# Mutating a minibinder against a bacterial HicB antitoxin

The target is a bacterial type II toxin-antitoxin system HicB family antitoxin.

Target sequence: MTDAARYPAQVFWTDQDEGFVAVAVDLPGCSAFGESQQEAINELQNAIRAWIKAATEAGNSIPDPSKPVEQSPHSGKLLLRMPKALHSKLAASAVAESVSLNQYIIYLLTQSQTERSLKSRSAKTSRVA

Starting minibinder: SEREIRRMKRMLIFKIRNLLSLALMVFRASSSPEIKRELVRLMERLDELYEKALKSPDEKIKDELEEVLEEIFELARRN

In silico complex, binder last:
Amino acid sequence: MTDAARYPAQVFWTDQDEGFVAVAVDLPGCSAFGESQQEAINELQNAIRAWIKAATEAGNSIPDPSKPVEQSPHSGKLLLRMPKALHSKLAASAVAESVSLNQYIIYLLTQSQTERSLKSRSAKTSRVA
Amino acid sequence: SEREIRRMKRMLIFKIRNLLSLALMVFRASSSPEIKRELVRLMERLDELYEKALKSPDEKIKDELEEVLEEIFELARRN
Repeated sequence: MTDAARYPAQVFWTDQDEGFVAVAVDLPGCSAFGESQQEAINELQNAIRAWIKAATEAGNSIPDPSKPVEQSPHSGKLLLRMPKALHSKLAASAVAESVSLNQYIIYLLTQSQTERSLKSRSAKTSRVA
Repeated sequence: SEREIRRMKRMLIFKIRNLLSLALMVFRASSSPEIKRELVRLMERLDELYEKALKSPDEKIKDELEEVLEEIFELARRN
């Protein structure tokens, strides 16, 4: 059974919530919030343990923790081309949140990926913000 | 205080999102119509708690979420 601490986490500040969001990138739907980076990571550890327990008891496979970037077939770098209007909105939002554009985009993509997993088989339980 | 209420709301919302993800995982793994039906009820309960947390966050919601978590584990074991 893989230790929860071995799963990589991405941690982001958001001005809107005045706090940190932590996401377990390998475990769909597994994220947490805290008023500090440490609190968000600690809450994420609890979420990871619950995720692993539920998957184990249901008989599902458990994804391995991701390898370091330098050994991944994907570098984690890509070029995005987008409409100018969208670029402007993202840049304005990143300024409002006091984060870099890159950090803001990562947050949105991670959050959307998590919510997509929640909606994949049940329309009645979808969570629309 | 307003800050403490906002913090509680955010904590509850993320806990509910995690529970919805776990419930969906067990739902997809199950071949039992009875277990699937119970998971739908739990997801509907989580939707109600989500709306309640948005409008009137309360420590009692946290207790209800822990009960839902234990029910999800029980249903997973019965799968």

All structures and binding outcomes here come from computer prediction, and none has been measured in the lab.

## 1. p.Phe14Leu and p.Asn18Gln

In the binder's first helix, Phe14 lies against the target's strand residues Val21, Ser31, Ala32 and Phe33, while Asn18 hydrogen-bonds to the Ser31 backbone. The predicted effect of mutating both is strongly negative.

Leu14 keeps only Val21 and Phe33, and Gln18 bonds to the backbone of target Ala47 instead. Binder Met11 and Lys15 also lose target Glu43. A looser hold on the strands is a likely cause, though either mutation could be responsible.

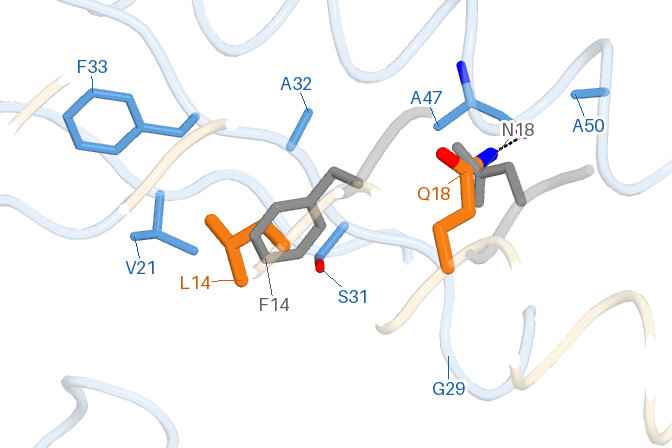
p.Phe14Leu and p.Asn18Gln near target Val21, Ser31, Phe33 and Ala47, with old side chains in gray, new ones in orange and target residues in blue. Each close-up shows one of several predicted models, with close polar atoms joined by dashes; the text follows the consensus of the predictions, so the two can differ.

## 2. p.Phe73Leu

Phe73, in the binder's third helix, covers Ala50, Lys53 and Ala54 on a target helix. The calculation is indifferent to the swap, so the starting design remains the parent sequence, the best so far and the basis for the next mutant.

Leu73 gives up Ala50 but holds Lys53 and Ala54. A smaller hydrophobic side chain seems adequate here.

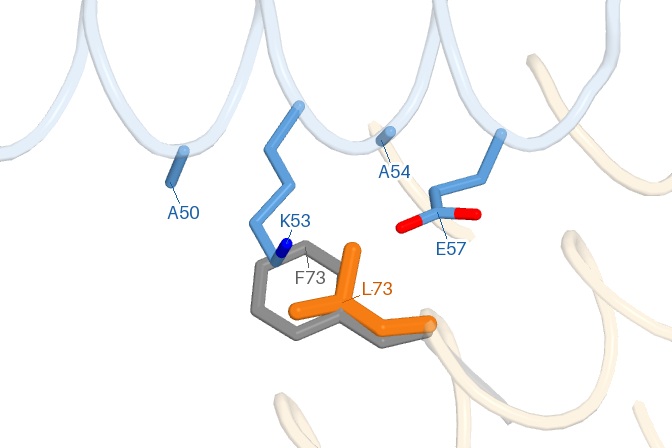
p.Phe73Leu beside target Ala50, Lys53 and Ala54.

## 3. p.Phe73Tyr and p.Ala76Gly

Phe73 changes again, now with Ala76, which sits a turn along the binder helix against target Glu57 and Ala58. This mutant is favored by the calculation and becomes the parent sequence.

Tyr73 trades Ala50 for Glu57, while Gly76 only grazes the target. Binder Arg77 gains a backbone-to-backbone hydrogen bond with Glu57 and no longer sits near the like charge of target Lys53. Binder Val26 reaches Ala58, although Arg10 loses its salt bridge to target Asp17. The helix end may settle more comfortably, but the two mutations cannot be credited separately.

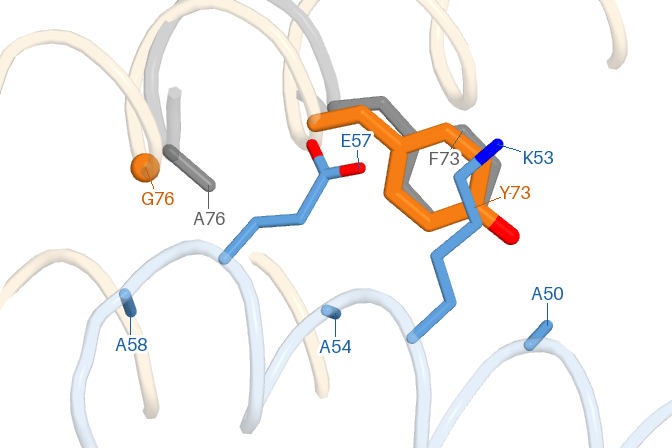
p.Phe73Tyr and p.Ala76Gly alongside target Lys53, Ala54, Glu57 and Ala58.

## 4. p.Glu51Asp

Glu51, in the binder's second helix, has no lasting contact with the target. The predicted effect of shortening it is neutral, and the mutation is not kept.

Asp51 preserves the charge and also stays off the interface. Binder Arg10 regains its salt bridge to target Asp17, with no evident benefit.

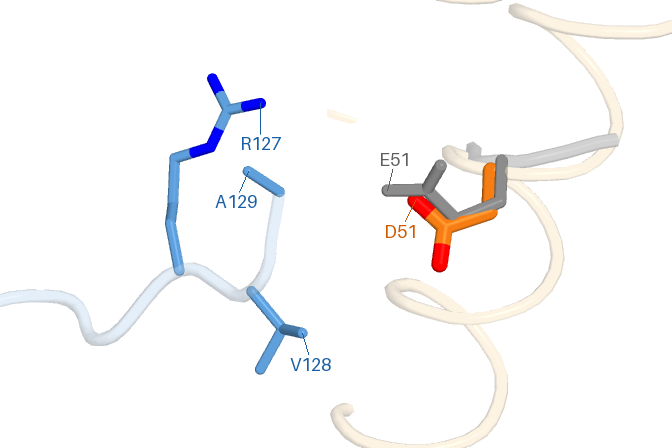
p.Glu51Asp with target Arg127, Val128 and Ala129.

## 5. p.Leu22Tyr

Leu22, in the binder's first helix, nestles against target Ala50, Trp51 and Ala54. Tyrosine here is disfavored by the calculation.

Tyr22 keeps those partners and adds a hydrogen bond to the backbone of target Ala47. However, binder Val26 loses Ala58 and binder Leu69 loses Ala50. The ring probably fits this patch less well than leucine and props its neighbors away.

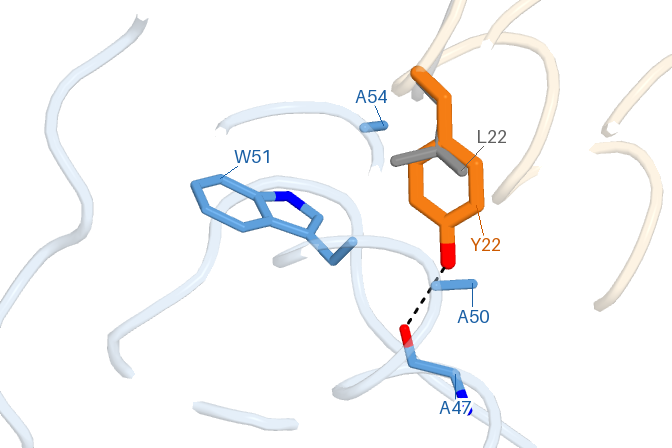
p.Leu22Tyr against target Ala47, Ala50, Trp51 and Ala54.

## 6. p.Arg7Lys and p.Leu20Glu

Binder Arg7 forms salt bridges with target Glu35 and Glu39, whereas Leu20 has no steady partner in the parent sequence. The prediction hardly moves, and neither mutation is retained.

Lys7 still touches Glu35 and pairs with Glu39, and Glu20 stays clear of the target. Either positive side chain appears to suit this acidic spot.

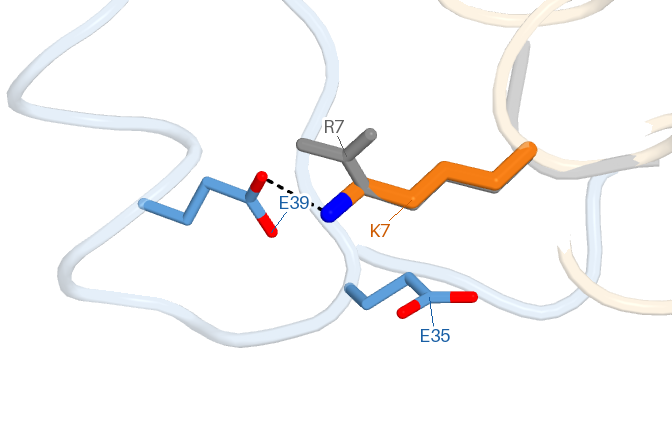
p.Arg7Lys next to target Glu35 and Glu39.

## 7. p.Arg6Ser and p.Ile13Leu

In the binder's first helix, Arg6 now only brushes target Glu18, and Ile13 makes no stable contact. Together the mutations have a negative predicted effect.

Neither new residue engages the target, so the contacts explain little. Removing a positive charge near Glu18 could matter, as could a change within the binder helix.

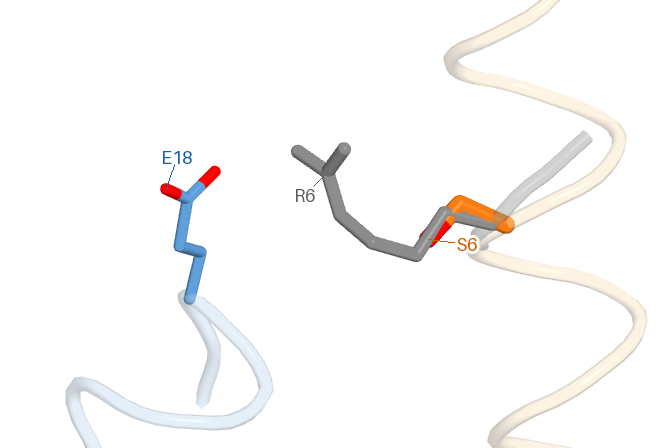
p.Arg6Ser near target Glu18.

## 8. p.Phe14Val and p.Leu22Ile

Binder Phe14 spans the target's strands, and Leu22 meets its Ala50, Trp51 and Ala54. The calculation disfavors the pair of replacements.

Val14 reaches only Ala32, Ile22 loses Ala54, and binder Met11 comes away from target Phe33 and Glu43. Both new residues branch close to the backbone, which may limit their reach and is also less comfortable in a helix.

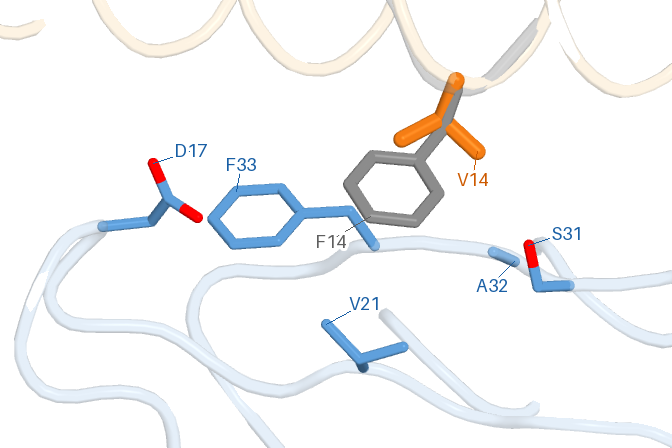
p.Phe14Val facing target Val21, Ser31, Ala32 and Phe33.

## 9. p.Leu22Trp and p.Arg28Glu

This mutant changes binder Leu22, on the patch around target Trp51, and reverses the charge of Arg28, which has no regular target contact. It is strongly disfavored by the calculation.

Trp22 keeps Ala50 and Trp51 and bonds to the backbone of target Gly29, but loses Ala54. Glu28 remains unengaged. The large ring may be a poor fit, though the charge reversal could contribute.

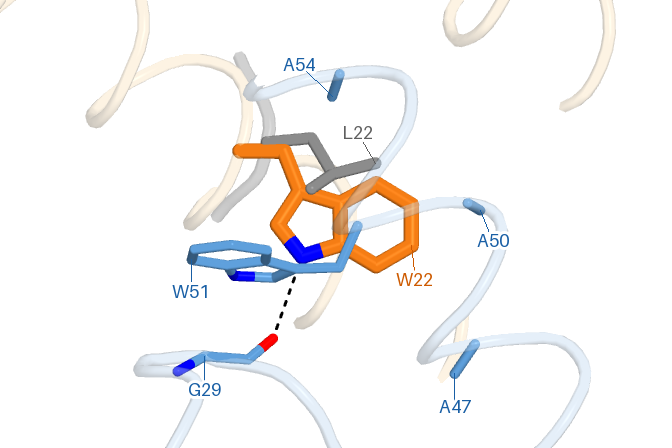
p.Leu22Trp among target Gly29, Ala50, Trp51 and Ala54.

## 10. p.Phe14Leu and p.Leu20His

The binder's strand-covering Phe14 again becomes leucine, this time with a mutation at Leu20, off the interface. The predicted effect is large and negative.

Leu14 holds target Ala32 and Phe33 but misses Val21 and Ser31, while His20 finds no partner. Both mutants carrying Leu14 fare badly, which points toward the missing ring without isolating it.

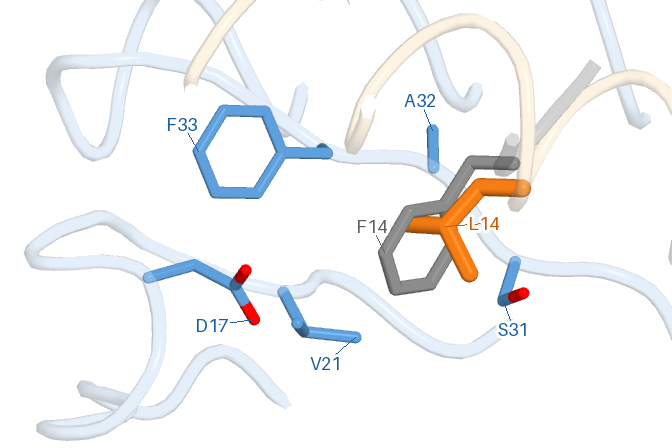
p.Phe14Leu over target Val21, Ser31, Ala32 and Phe33.

## 11. p.Leu22Tyr and p.Val26Met

Binder Leu22 rests by target Trp51, and Val26, a turn away, touches Ala58. The calculation weighs heavily against changing them this way.

Tyr22 makes the same contacts as in mutant 5, and Met26 still meets Ala58. The result is worse than with tyrosine alone, suggesting that methionine adds a cost, perhaps through crowding, that the contacts do not reveal.

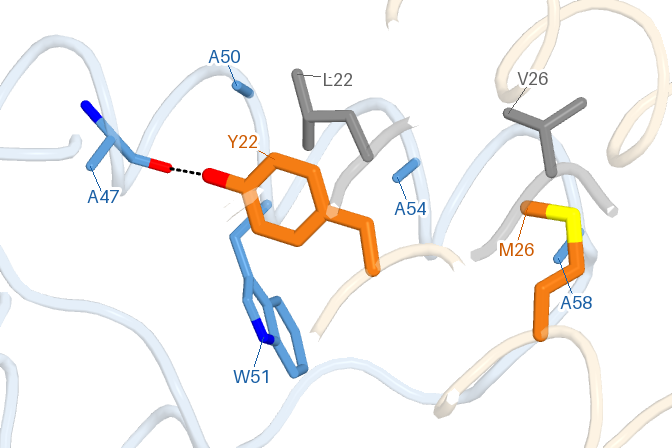
p.Leu22Tyr and p.Val26Met along target Ala50, Trp51, Ala54 and Ala58.

## 12. p.Phe14Met and p.Ile72Val

Phe14 on the strands is mutated alongside Ile72, a residue of the binder's third helix that skims target Ala54. The predicted effect is negative.

Met14 keeps Ser31 and Ala32 but loses Val21 and Phe33, Val72 falls out of contact, and binder Arg3 loses its salt bridge to target Glu35. A flexible chain is probably a poor substitute for a broad, flat ring.

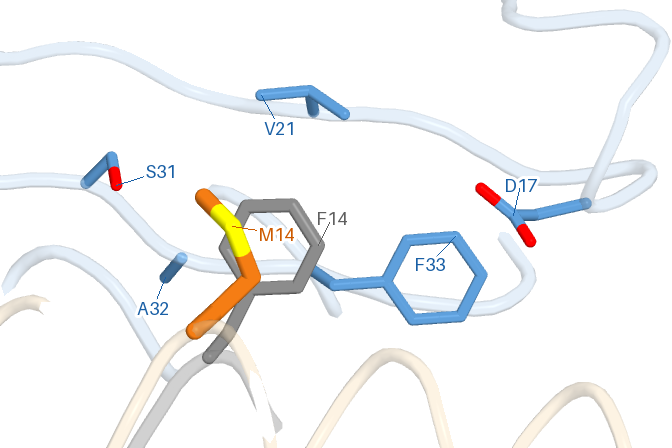
p.Phe14Met beside target Val21, Ser31, Ala32 and Phe33.

## 13. p.Arg17Lys and p.Ile72Tyr

Binder Arg17 has no persistent target contact, and Ile72 just reaches target Ala54. The mutant proves strongly disfavored by the calculation.

Lys17 stays free, while Tyr72 makes firmer contact with Ala54. These contacts do not account for the drop, though a bulky ring might disturb how the binder's helices fit together.

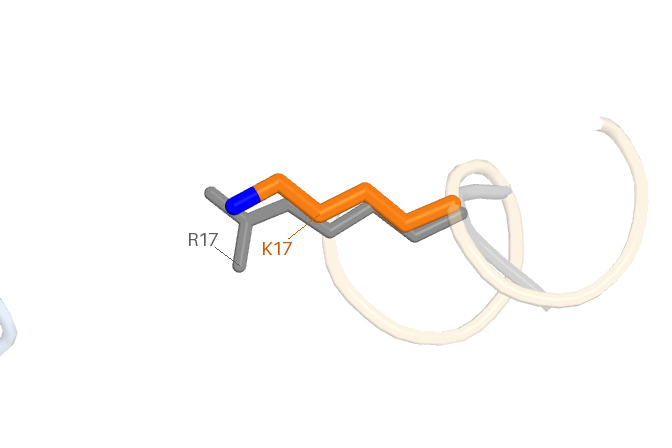
p.Arg17Lys, with the old binder overlaid on the new pose and no target residue near enough to draw.

## 14. p.Phe14Asn

Here the only change is at binder Phe14, which covers target Val21 and Ser31 through Phe33. Asparagine has a negative predicted effect.

Asn14 hydrogen-bonds to Ser31 and touches Ala32, but leaves Val21 and Phe33. With no second mutation involved, this is the clearest sign that a small polar group cannot replace the ring's hydrophobic coverage.

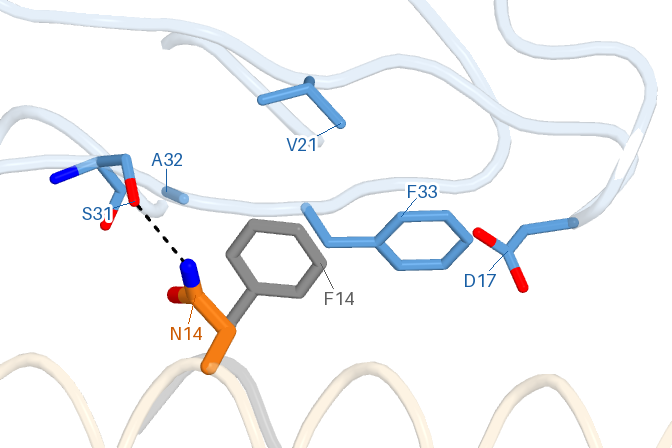
p.Phe14Asn near target Val21, Ser31, Ala32 and Phe33.

## 15. p.Phe14Gln and p.Val26Phe

Binder Phe14 lies on the target's strands and Val26 against its helical Ala58. The predicted effect of this combination is sharply negative.

The model cannot place the binder reliably, so no new contacts can be trusted. Losing the ring at 14 and adding bulk at 26 are both plausible causes.

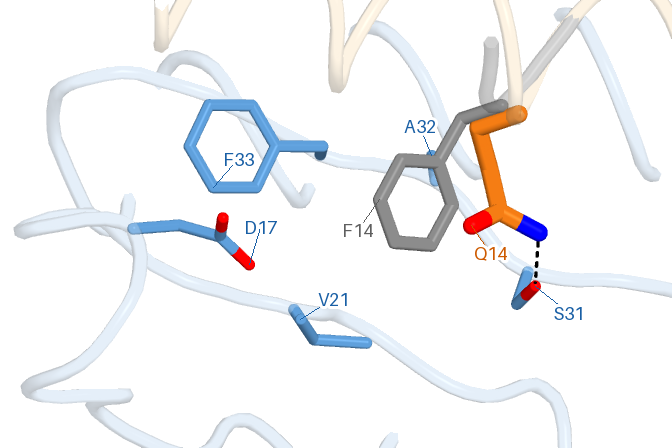
p.Phe14Gln with target Val21, Ser31, Ala32 and Phe33.

## 16. p.Arg6Trp and p.Phe14Tyr

Binder Arg6 makes glancing contact with target Glu18, and Phe14 covers the strand surface. The predicted effect is positive, and both mutations join the parent sequence.

Tyr14 keeps the phenylalanine's partners and adds a hydrogen bond to target Asp17. Trp6 lies against Asp17 and Glu18 and bonds to the Asp17 backbone. Binder Arg3 and Arg10 gain salt bridges to Glu18 and Asp17, respectively. The pair seems to secure this acidic edge while preserving the ring at 14, although each mutation's share is unknown.

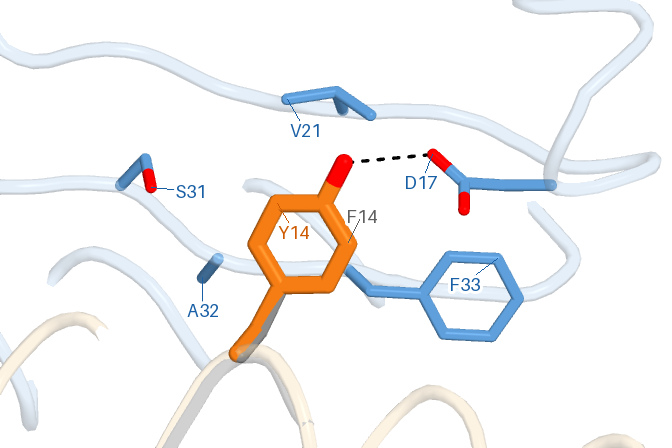
p.Phe14Tyr with target Asp17, Val21, Ser31, Ala32 and Phe33.

## 17. p.Leu22Phe and p.Met25Tyr

Binder Leu22 and Met25 share target Trp51 and Ala54, with Leu22 also touching Ala50 and Met25 touching Ala55. Making both aromatic is strongly disfavored by the calculation.

Both lose Ala54. Tyr25 extends to target Asn60 and bonds to the Ser61 backbone, while binder Tyr14 loses target Ser31. The rigid rings probably follow this helix surface less closely than the aliphatic chains do.

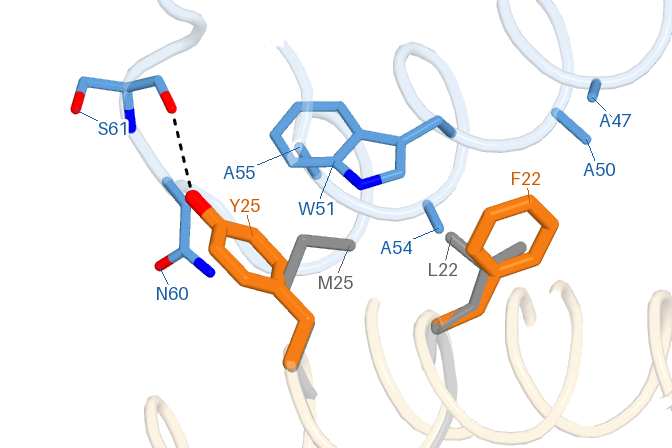
p.Leu22Phe and p.Met25Tyr near target Trp51, Ala54, Asn60 and Ser61, with the old binder overlaid on the new pose.

## 18. p.Glu34Asp and p.Gly76Ala

Glu34, in the binder's second helix, is off the interface, and Gly76 lightly touches target Glu57 and Ala58. The predicted effect is negligible, leaving the parent sequence unchanged.

Asp34 makes no contact. Ala76 regains Glu57 and Ala58, but the contacts that binder Val26, Tyr73 and Arg77 gained in mutant 3 disappear, and Arg77 is again near target Lys53. Glycine appears to shape this arrangement without being essential.

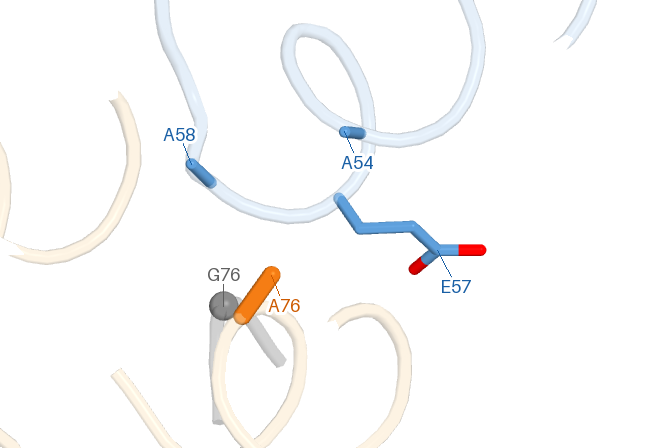
p.Gly76Ala beside target Ala54, Glu57 and Ala58.

## 19. p.Lys9Gln

Lys9, in the binder's first helix, has no steady target partner. Glutamine is favored by the calculation and is kept.

Gln9 also stays off the target, so contacts do not explain the gain. Removing a charge from this strongly positive stretch might reduce repulsion within the helix.

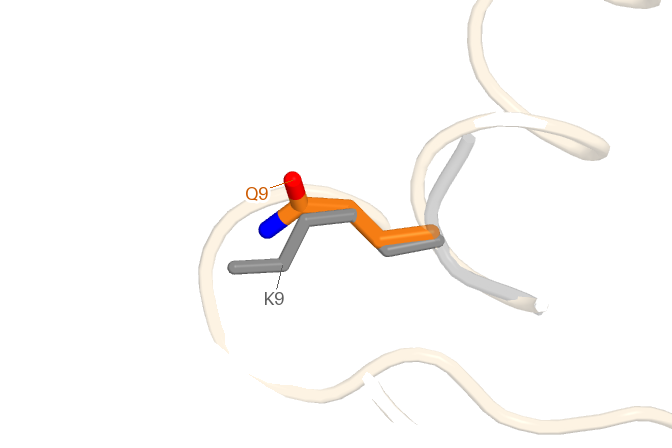
p.Lys9Gln, with no target residue close enough to show.

## What the target wants from a binder

The best design carries p.Arg6Trp, p.Lys9Gln, p.Phe14Tyr, p.Phe73Tyr and p.Ala76Gly. It is strongly favored over the starting design, and its interface is predicted with confidence.

Final sequence: SEREIWRMQRMLIYKIRNLLSLALMVFRASSSPEIKRELVRLMERLDELYEKALKSPDEKIKDELEEVLEEIYELGRRN

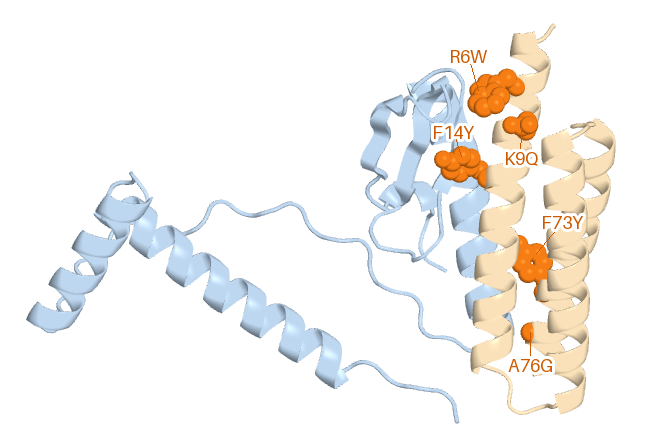
The final complex, with the target pale blue, the binder pale orange and side chains that differ from the start as orange spheres.

The predictions favor an aromatic ring at binder position 14, over target Val21, Ala32 and Phe33, with tyrosine also able to bond to Asp17. Binder Met11 adds hydrophobic contact, and Asn18 bonds to the target's Ser31 backbone. Around them, binder Arg3, Arg7, Arg10 and Lys15 complement the target's acidic Asp17, Glu18, Glu35, Glu39 and Glu43, while Trp6 covers Asp17 and Glu18. Lysine also serves at 7.

On the target helix from Ala50 to Ala58, the predictions favor moderately sized aliphatic side chains: binder Leu22, Met25 and Val26, supported by Leu69. Tyr73 and Arg77 complete the interface at target Glu57, with some latitude at positions 73 and 76.

The calculations argue against nonaromatic residues at 14, any tested replacement for Leu22, and extra bulk at 25, 26 or 72, though most of this evidence comes from paired mutations. A new hydrogen bond is not predicted to make up for a poorer hydrophobic fit.